Scientist: What are the target and the starting design?

Colleague: The target is a Mu-like prophage FluMu gp41 family protein from Gammaproteobacteria, and the design is a 93-residue minibinder.

Scientist: Here is the target sequence: MSESITLQTPITRGETVISVVSITDTMRQAGSLRGLKLIDVMNSDVDSLITLLPRVTEPALTPTEVAGMDTWDFAQMALGVSAFLQPSSPESKKPVAESKSK

And the starting binder: SIAAKEARVEELLKQLTQWRNLAKWLLQWAKQIMKIAAKLTGDPPAKRIKELLRKFAKKQFKKYPDMSEEDKEIILEMLDVYVEVLVEEWRLQ

Structure prediction before any mutation:
């Protein structure tokens, strides 16, 4: 299961409007970081994230869409990526049911 | 002042009898959001950073149904005050 990000400024793809983007468990695969430095991704380097997000988003975004994203939506995406790379929250009492609901 | 706001954060942490590790973890996320905002904008507006951090915190709260509304409010206020510290410190650089 992945965490969904609701865009404050939806991305228009022709007649399709993308309002919700998920960062998927592909983020946990080392291959998703190919050509990138882990430290740059952890520090939210903009060029690194423009390369990474197309690999790990559902629906998959293009680099052009990522580069043109509202600044604060991009910050939300960067936060989502960082969450996969940092330790889980320290109060690990999450019910199992949340992970099964989709 | 920065010192007054830092003292307020410490006071709020003391009021929080449970969930202190989560609160401290969220304070680290405030730093991460500030870093991202500084890279993207150059003059990060505190209000927008607070909005983003509150949204992130509320997602975390959903994972812990036993957390009281009082504790949630203490954490949210702590995050707001801490964002003001981070923005003020950044502007002094």
């Amino acid at each position: 299961m992945s965490e969904s990000i609701t865009l404050q400024t939806p991305i228009t793809r022709g007649e399709t409007v993308i309002s919700v983007v998920s960062i998927t468990d592909t983020m946990r695969q080392a291959g998703s970081l190919r050509g990138l430095k882990l430290i740059d991704v952890m520090n939210s380097d903009v060029d690194s994230l423009i390369t990474l997000l197309p690999r790990v988003t559902e629906p998959a975004l293009t680099p052009t869409e990522v580069a043109g994203m509202d600044t604060w939506d991009f910050a939300q995406m960067a936060l989502g990526v960082s969450a996969f790379l940092q330790p889980s929250s320290p109060e690990s009492k999450k019910p199992v049911a949340e992970s099964k609901s989709k | 002042s920065i010192a007054a706001k830092e003292a307020r954060v410490e006071e709020l942490l003391k009021q929080l009898t449970q969930w202190r590790n989560l609160a401290k973890w969220l304070l680290q996320w405030a730093k991460q959001i500030m870093k991202i905002a500084a890279k993207l904008t150059g003059d990060p507006p505190a209000k927008r950073i607070k909005e983003l951090l509150r949204k992130f915190a509320k997602k975390q709260f959903k994972k812990y149904p036993d957390m009281s509304e009082e504790d949630k409010e203490i954490i949210l206020e702590m995050l707001d005050v801490y964002v003001e510290v981070l923005v003020e410190e950044w502007r002094l650089q």

Where do they meet?

Colleague: Binder helices 2 and 3 lie against a helical patch of the target that includes Trp72, Ala75, Leu79 and Ser82. Helix 2 also reaches target Met42 to Ser44 and the target loop around Pro90. All structures and outcomes here are computed, with no experimental check. Residues are the binder's unless I call them the target's.

Scientist: Does the first step, Ile33Val, make the binder stick better?

Colleague: Yes, predicted binding improves. Both side chains sit on helix 2 against target Leu79. Valine is also branched and hydrophobic but one carbon smaller, so it may fit more comfortably. The edit is kept, and each step builds on and is compared with the best design so far.

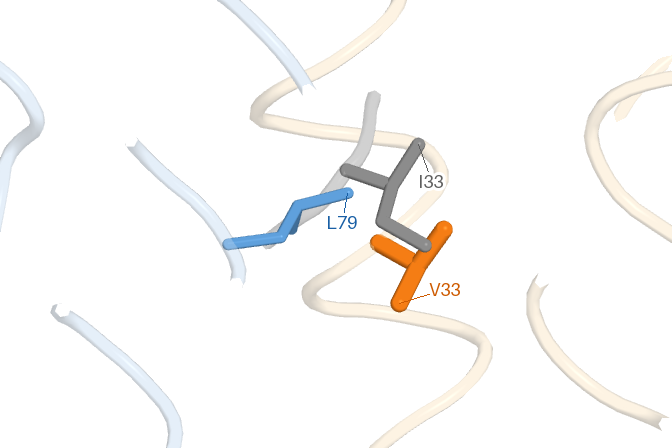
Ile33Val beside target Leu79, with the old side chain gray, the new one orange and the target's residues blue. Only one of the repeated predictions is pictured each time, with dashes for its possible hydrogen bonds; some don't hold up in repeat predictions, and the text doesn't count them.

Scientist: Is Trp29Gln with Leu53Met an improvement?

Colleague: Yes, a predicted improvement, and both carry forward. On helix 2, Trp29 covers target Leu79, Ser82, Ala83 and Gln86. Gln29 stays against the leucine and hydrogen-bonds to the serine. On helix 3, Met53 reaches target Leu79, where Leu53 has no steady contact. The binder shifts, and Trp25 settles onto target Ser82, Ala83 and Pro87. Neither edit can take the credit alone.

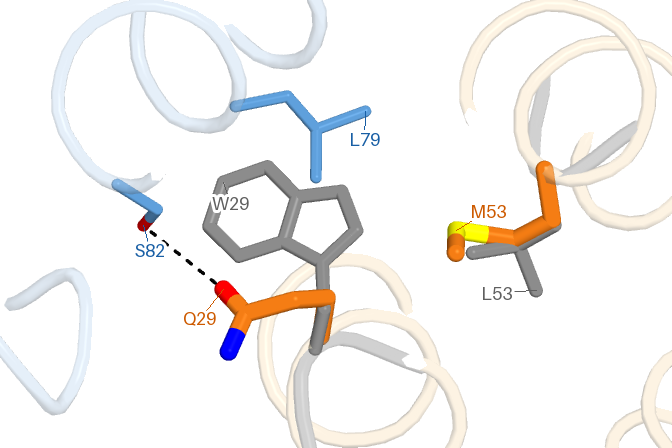
Trp29Gln and Leu53Met near target Leu79 and Ser82, with the old binder laid onto the new pose.

Scientist: What happens with Asn21Arg and Phe56Tyr?

Colleague: Binding is expected to go down. Position 21, early in helix 2, trades target Pro90 and Glu91 for Ser89. Tyr56, on helix 3, still touches target Leu79 and hydrogen-bonds to its backbone, but loses target Ala83. A hydroxyl may be unwelcome on this hydrophobic patch, though either edit could be responsible.

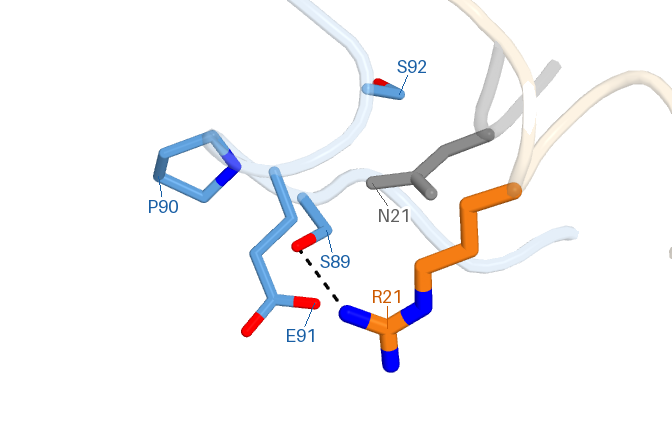
Asn21Arg beside target Ser89, Pro90, Glu91 and Ser92.

Scientist: True or false: Trp25Thr with Phe56Val costs some binding.

Colleague: True, and the predicted loss is large. Trp25 spans target Ser82, Ala83, Gln86 and Pro87, while threonine holds none of them. Phe56 rests on target Leu79 and Ala83, while valine only grazes the leucine. The pose shifts, and Gln29 loses its hydrogen bond. Removing two broad rings probably leaves too much surface uncovered.

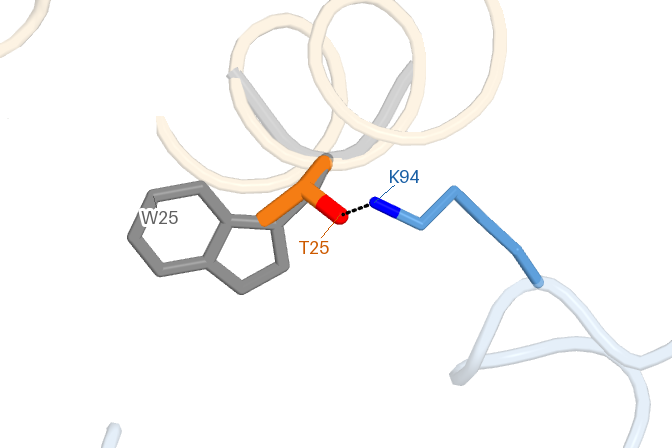
Trp25Thr with target Lys94, the old binder laid onto the new pose.

Scientist: Judge Arg48Phe: does binding drop?

Colleague: Yes, it is predicted to drop. Arg48, on helix 3, lies against target Trp72 and hydrogen-bonds to target Gln8. Phenylalanine keeps only the tryptophan contact. Arginine's positive, hydrogen-bonding tip may suit this spot better than a neutral ring, since cations are attracted to aromatic faces.

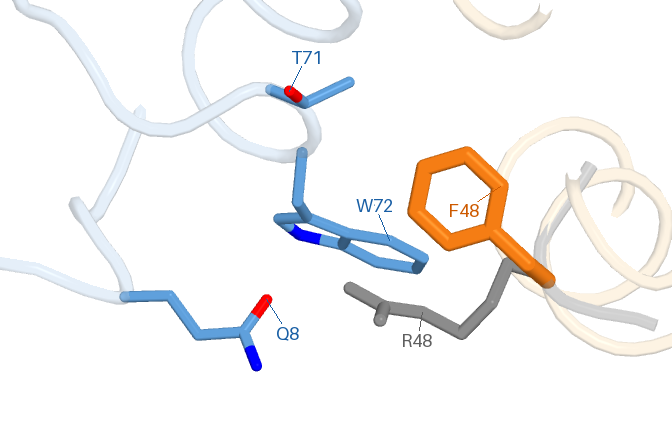
Arg48Phe near target Gln8, Thr71 and Trp72.

Scientist: Does Val33Tyr with Lys59Asn strengthen the hold?

Colleague: No, modelled binding gets far weaker. Tyr33 touches target Ala75 as well as Leu79, but the binder shifts, and Trp25 and Gln29 lose contacts. On helix 3, Asn59 gives up lysine's hydrogen bond to the backbone of target Ser4. The ring may wedge the helices apart, though the lost bond could also matter.

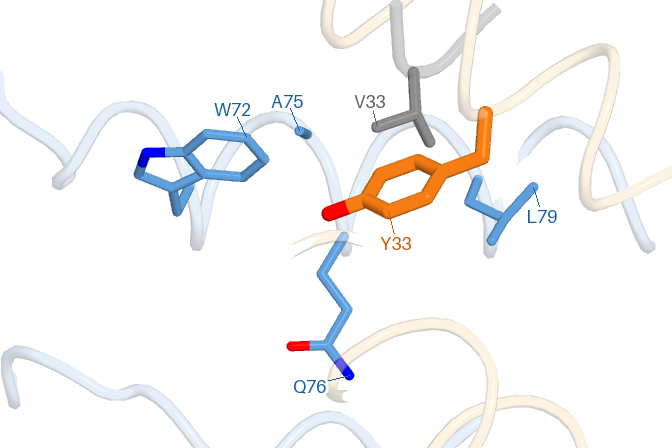
Val33Tyr among target Trp72, Ala75, Gln76 and Leu79.

Scientist: Does Trp19Gln make the binder stick better?

Colleague: No, predicted binding stays roughly where it was, so Trp19 remains. This loop tryptophan only brushes target Pro90, and glutamine makes no lasting contact. A ring with so little to rest on probably contributes little.

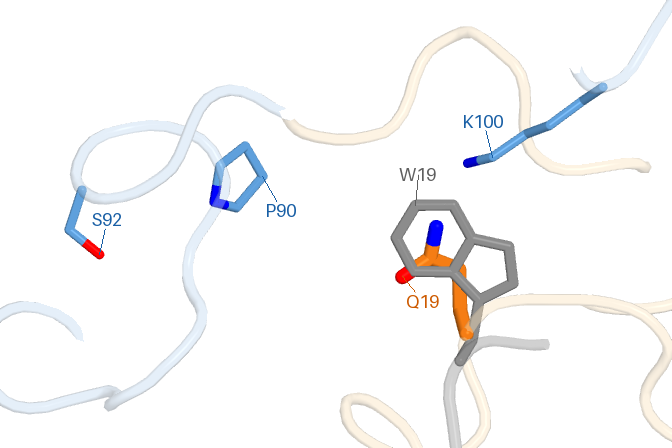
Trp19Gln with target Pro90, Ser92 and Lys100.

Scientist: Does Gln32Asn represent an improvement?

Colleague: Yes, a computed improvement, and it is kept. Gln32, on helix 2, simply rests against target Asn43. Asparagine keeps that contact and hydrogen-bonds to target Ser44 and the backbone of target Met42. The same amide on a shorter stem seems better placed for these partners.

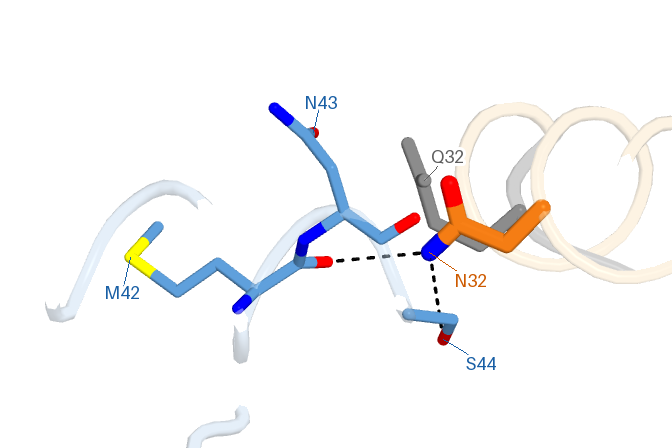
Gln32Asn beside target Met42, Asn43 and Ser44.

Scientist: What happens with Gln29Tyr?

Colleague: Predicted binding falls sharply. Tyrosine touches target Leu79, Ser82 and Gln86, but hydrogen-bonds to the serine's backbone, where glutamine bonds to its side chain. Trp25 also loses that serine. Tryptophan here likewise coincides with less Trp25 contact, so a ring at 29 may compete with its neighbor for space.

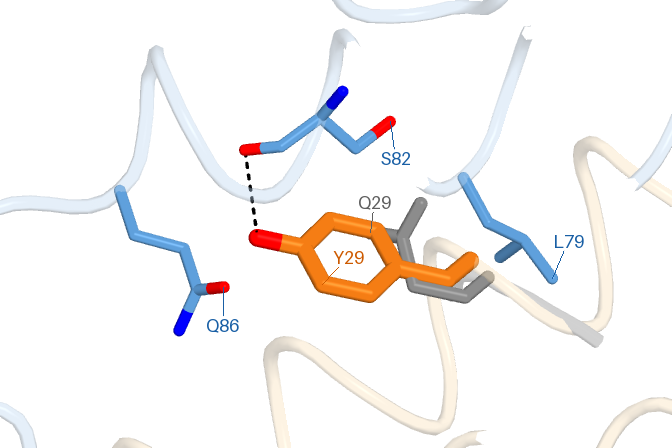
Gln29Tyr beside target Leu79, Ser82 and Gln86.

Scientist: True or false: Lys39Phe with Phe56Leu costs some binding.

Colleague: True, a loss is predicted. Position 39, on helix 2, still touches target Val46, and position 56 still touches target Leu79. Trp25, Met53 and Tyr64 lose contacts while other residues gain some, so the contacts offer no clear explanation.

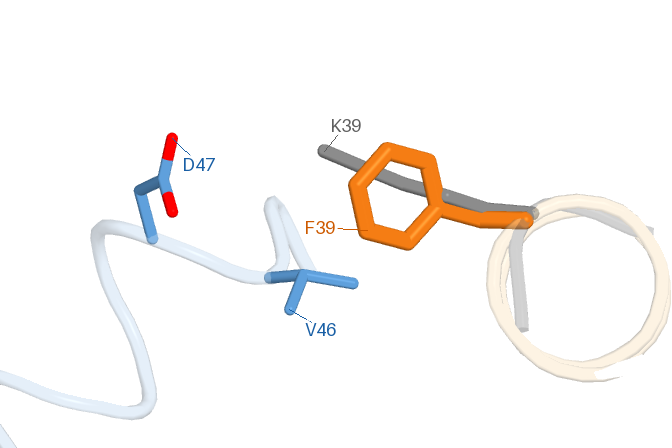
Lys39Phe near target Val46 and Asp47.

Scientist: Judge Gln18Glu with Arg48Ala: does binding drop?

Colleague: Yes, computed binding drops. Loop position 18 goes from no steady contact to skimming target Ser92 and Lys94. Ala48 touches target Trp72 as arginine does, but offers less surface and no charge. That may be the cost, echoing Arg48Phe, although the edits are not separated.

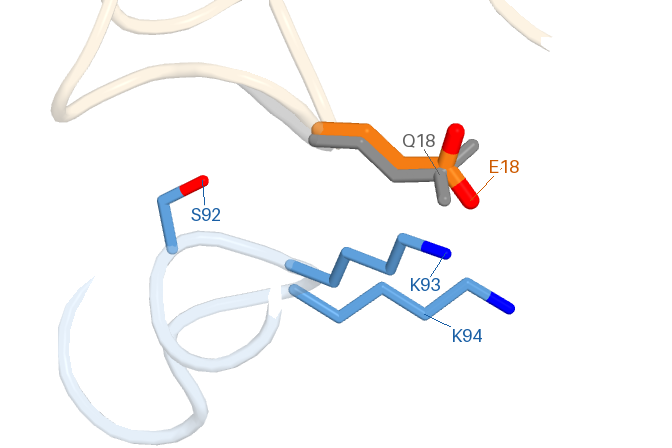
Gln18Glu near target Ser92, Lys93 and Lys94, with the old binder laid onto the new pose.

Scientist: Does Tyr64Asn strengthen the hold?

Colleague: No, predicted binding is about the same, and Tyr64 stays. This loop tyrosine hydrogen-bonds to target Gln86, whereas asparagine merely grazes target Pro90. The bond may be worth little because water can replace it.

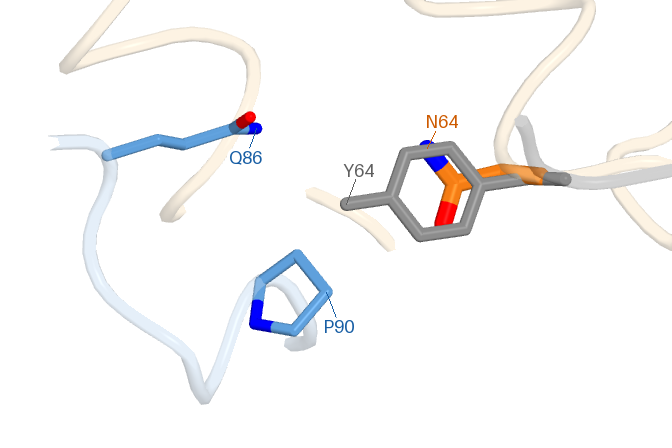
Tyr64Asn near target Gln86 and Pro90.

Scientist: Does Leu22Met make it stick better?

Colleague: No, modelled binding hardly moves, and Leu22 stays. From helix 2, leucine only brushes target Gln86, and methionine adds a faint touch on target Pro90. Neither seems buried enough to make a difference.

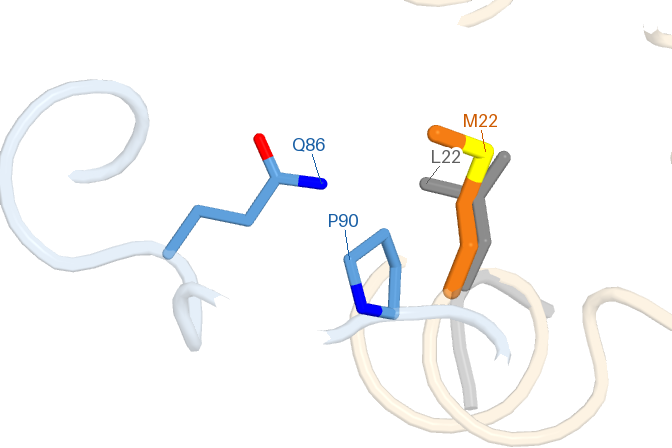
Leu22Met near target Gln86 and Pro90.

Scientist: Is Val33Gly with Met53Tyr an improvement?

Colleague: No, a large predicted regression. Glycine loses valine's contact with target Leu79, while Tyr53 keeps methionine's. Asn32 also lets go of target Ser44. Glycine may leave a cavity and loosen helix 2, and tyrosine may crowd its surroundings, but their shares are unknown.

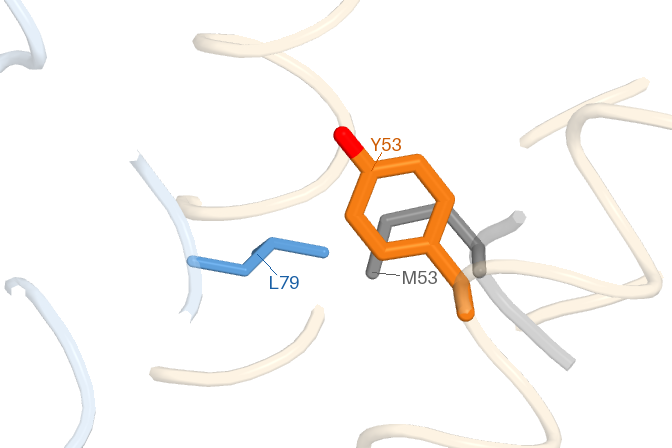
Met53Tyr beside target Leu79.

Scientist: What happens with Pro45Asp and Met53Val?

Colleague: Binding is expected to go up, and both are kept. The contacts explain little of this. In the loop between helices 2 and 3, Pro45 rests on target Trp72, which aspartate scarcely reaches. Val53 loses methionine's contact with target Leu79. Lys35 does gain a hydrogen bond to the backbone of target Asn43, so the benefit could be indirect.

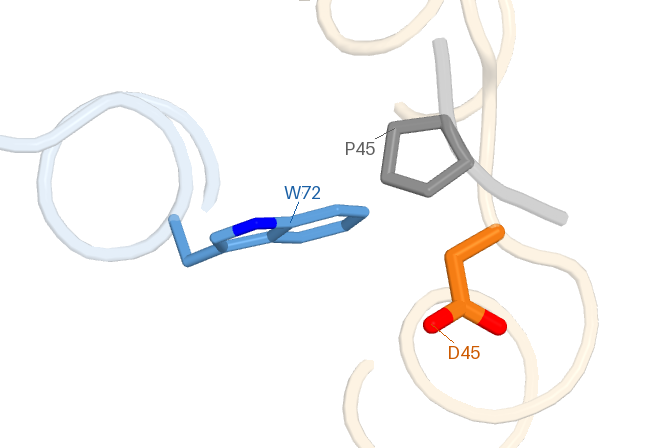
Pro45Asp beside target Trp72.

Scientist: True or false: Gln18Tyr costs some binding.

Colleague: False, predicted binding is retained, but without a gain Gln18 stays. Glutamine skims target Glu91 to Lys93. Tyrosine leans on target Lys94 and forms a backbone-to-backbone hydrogen bond with target Ser92. That target loop may be too mobile to reward extra contacts.

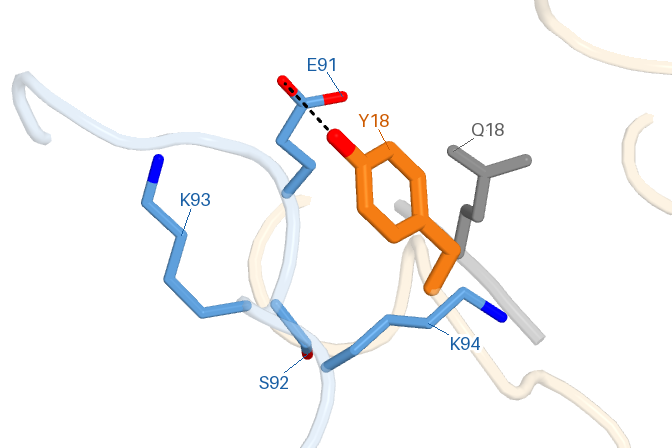
Gln18Tyr near target Glu91, Ser92, Lys93 and Lys94.

Scientist: Judge Gln18Asn with Asn21Thr: does binding drop?

Colleague: No, it is predicted to hold steady, and neither is adopted. Position 18 remains marginal. Thr21 keeps asparagine's contacts with target Pro90 and Glu91, including a backbone hydrogen bond to the proline. It exchanges a hydrogen bond to target Ser89 for contact with target Pro87, perhaps an even trade.

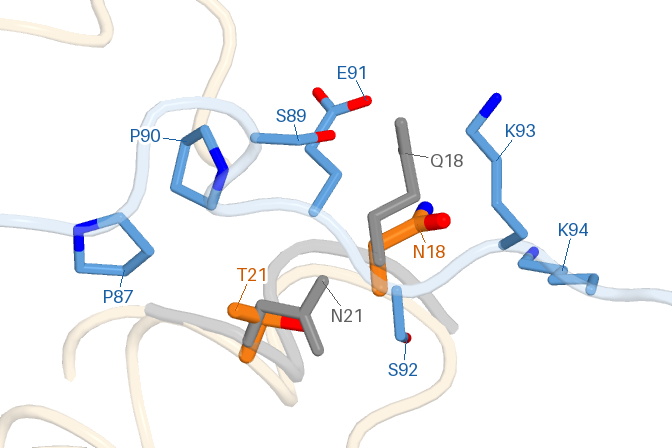
Asn21Thr and Gln18Asn near target Pro87 and Ser89 through Lys94.

Scientist: Does Thr17Glu strengthen the hold?

Colleague: No, computed binding stays about level, and Thr17 remains. This loop threonine lightly touches target Ser92, Lys93 and Lys94. Glutamate could in principle pair with those lysines, but finds no steady partner.

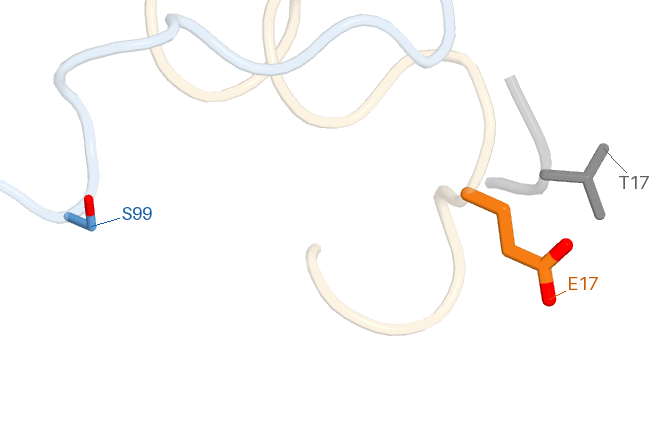
Thr17Glu with target Ser99.

Scientist: Does Gln18Lys with Gln28Met make it stick better?

Colleague: No, predicted binding is roughly unchanged, and neither is kept. Lys18 replaces faint contacts with a salt bridge to target Glu91 and a backbone hydrogen bond to target Ser92. On helix 2, Gln28 grazes target Asn43, and methionine adds only a brush with target Met42. If the salt bridge is exposed, it may barely repay the water it displaces.

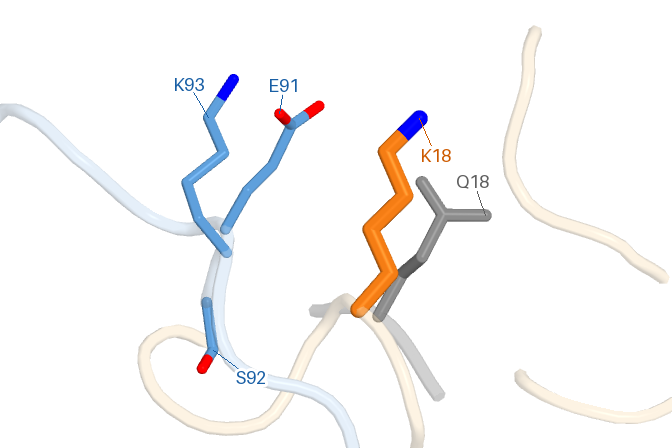
Gln18Lys near target Glu91, Ser92 and Lys93.

Scientist: Which design is best overall?

Colleague: The one carrying Trp29Gln, Gln32Asn, Ile33Val, Pro45Asp and Leu53Val relative to the start. It is predicted to bind far better than the starting design, with a confidently modelled interface. Its sequence is: SIAAKEARVEELLKQLTQWRNLAKWLLQQAKNVMKIAAKLTGDPDAKRIKELVRKFAKKQFKKYPDMSEEDKEIILEMLDVYVEVLVEEWRLQ

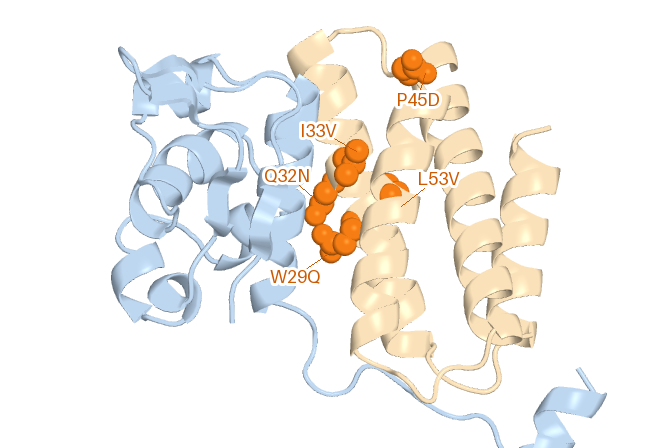
The whole final complex, with the target pale blue, the binder pale orange and side chains that differ from the start as orange spheres.

Scientist: What does this target want from a binder?

Colleague: The predictions favor hydrophobic cover of the right size on its helical patch. Compact Val33, Leu52 and aromatic Phe56 surround target Leu79, and broad Trp25 spreads from target Ser82 to Pro87. They also favor well-placed polar groups: Gln29 for target Ser82, the short amide of Asn32 for target Met42 and Ser44, and Arg48 by target Trp72 and Gln8. Asp45 and Val53 are favored as a pair.

They argue against a ring at 29 or 48. Tyrosine or glycine at 33 and replacements of Trp25 or Phe56 also look costly, though that evidence comes from paired edits. Edits at 17, 18, 19, 22 and 64, facing the target's loop, mostly leave predicted binding unchanged, so fit along the helices deserves attention first.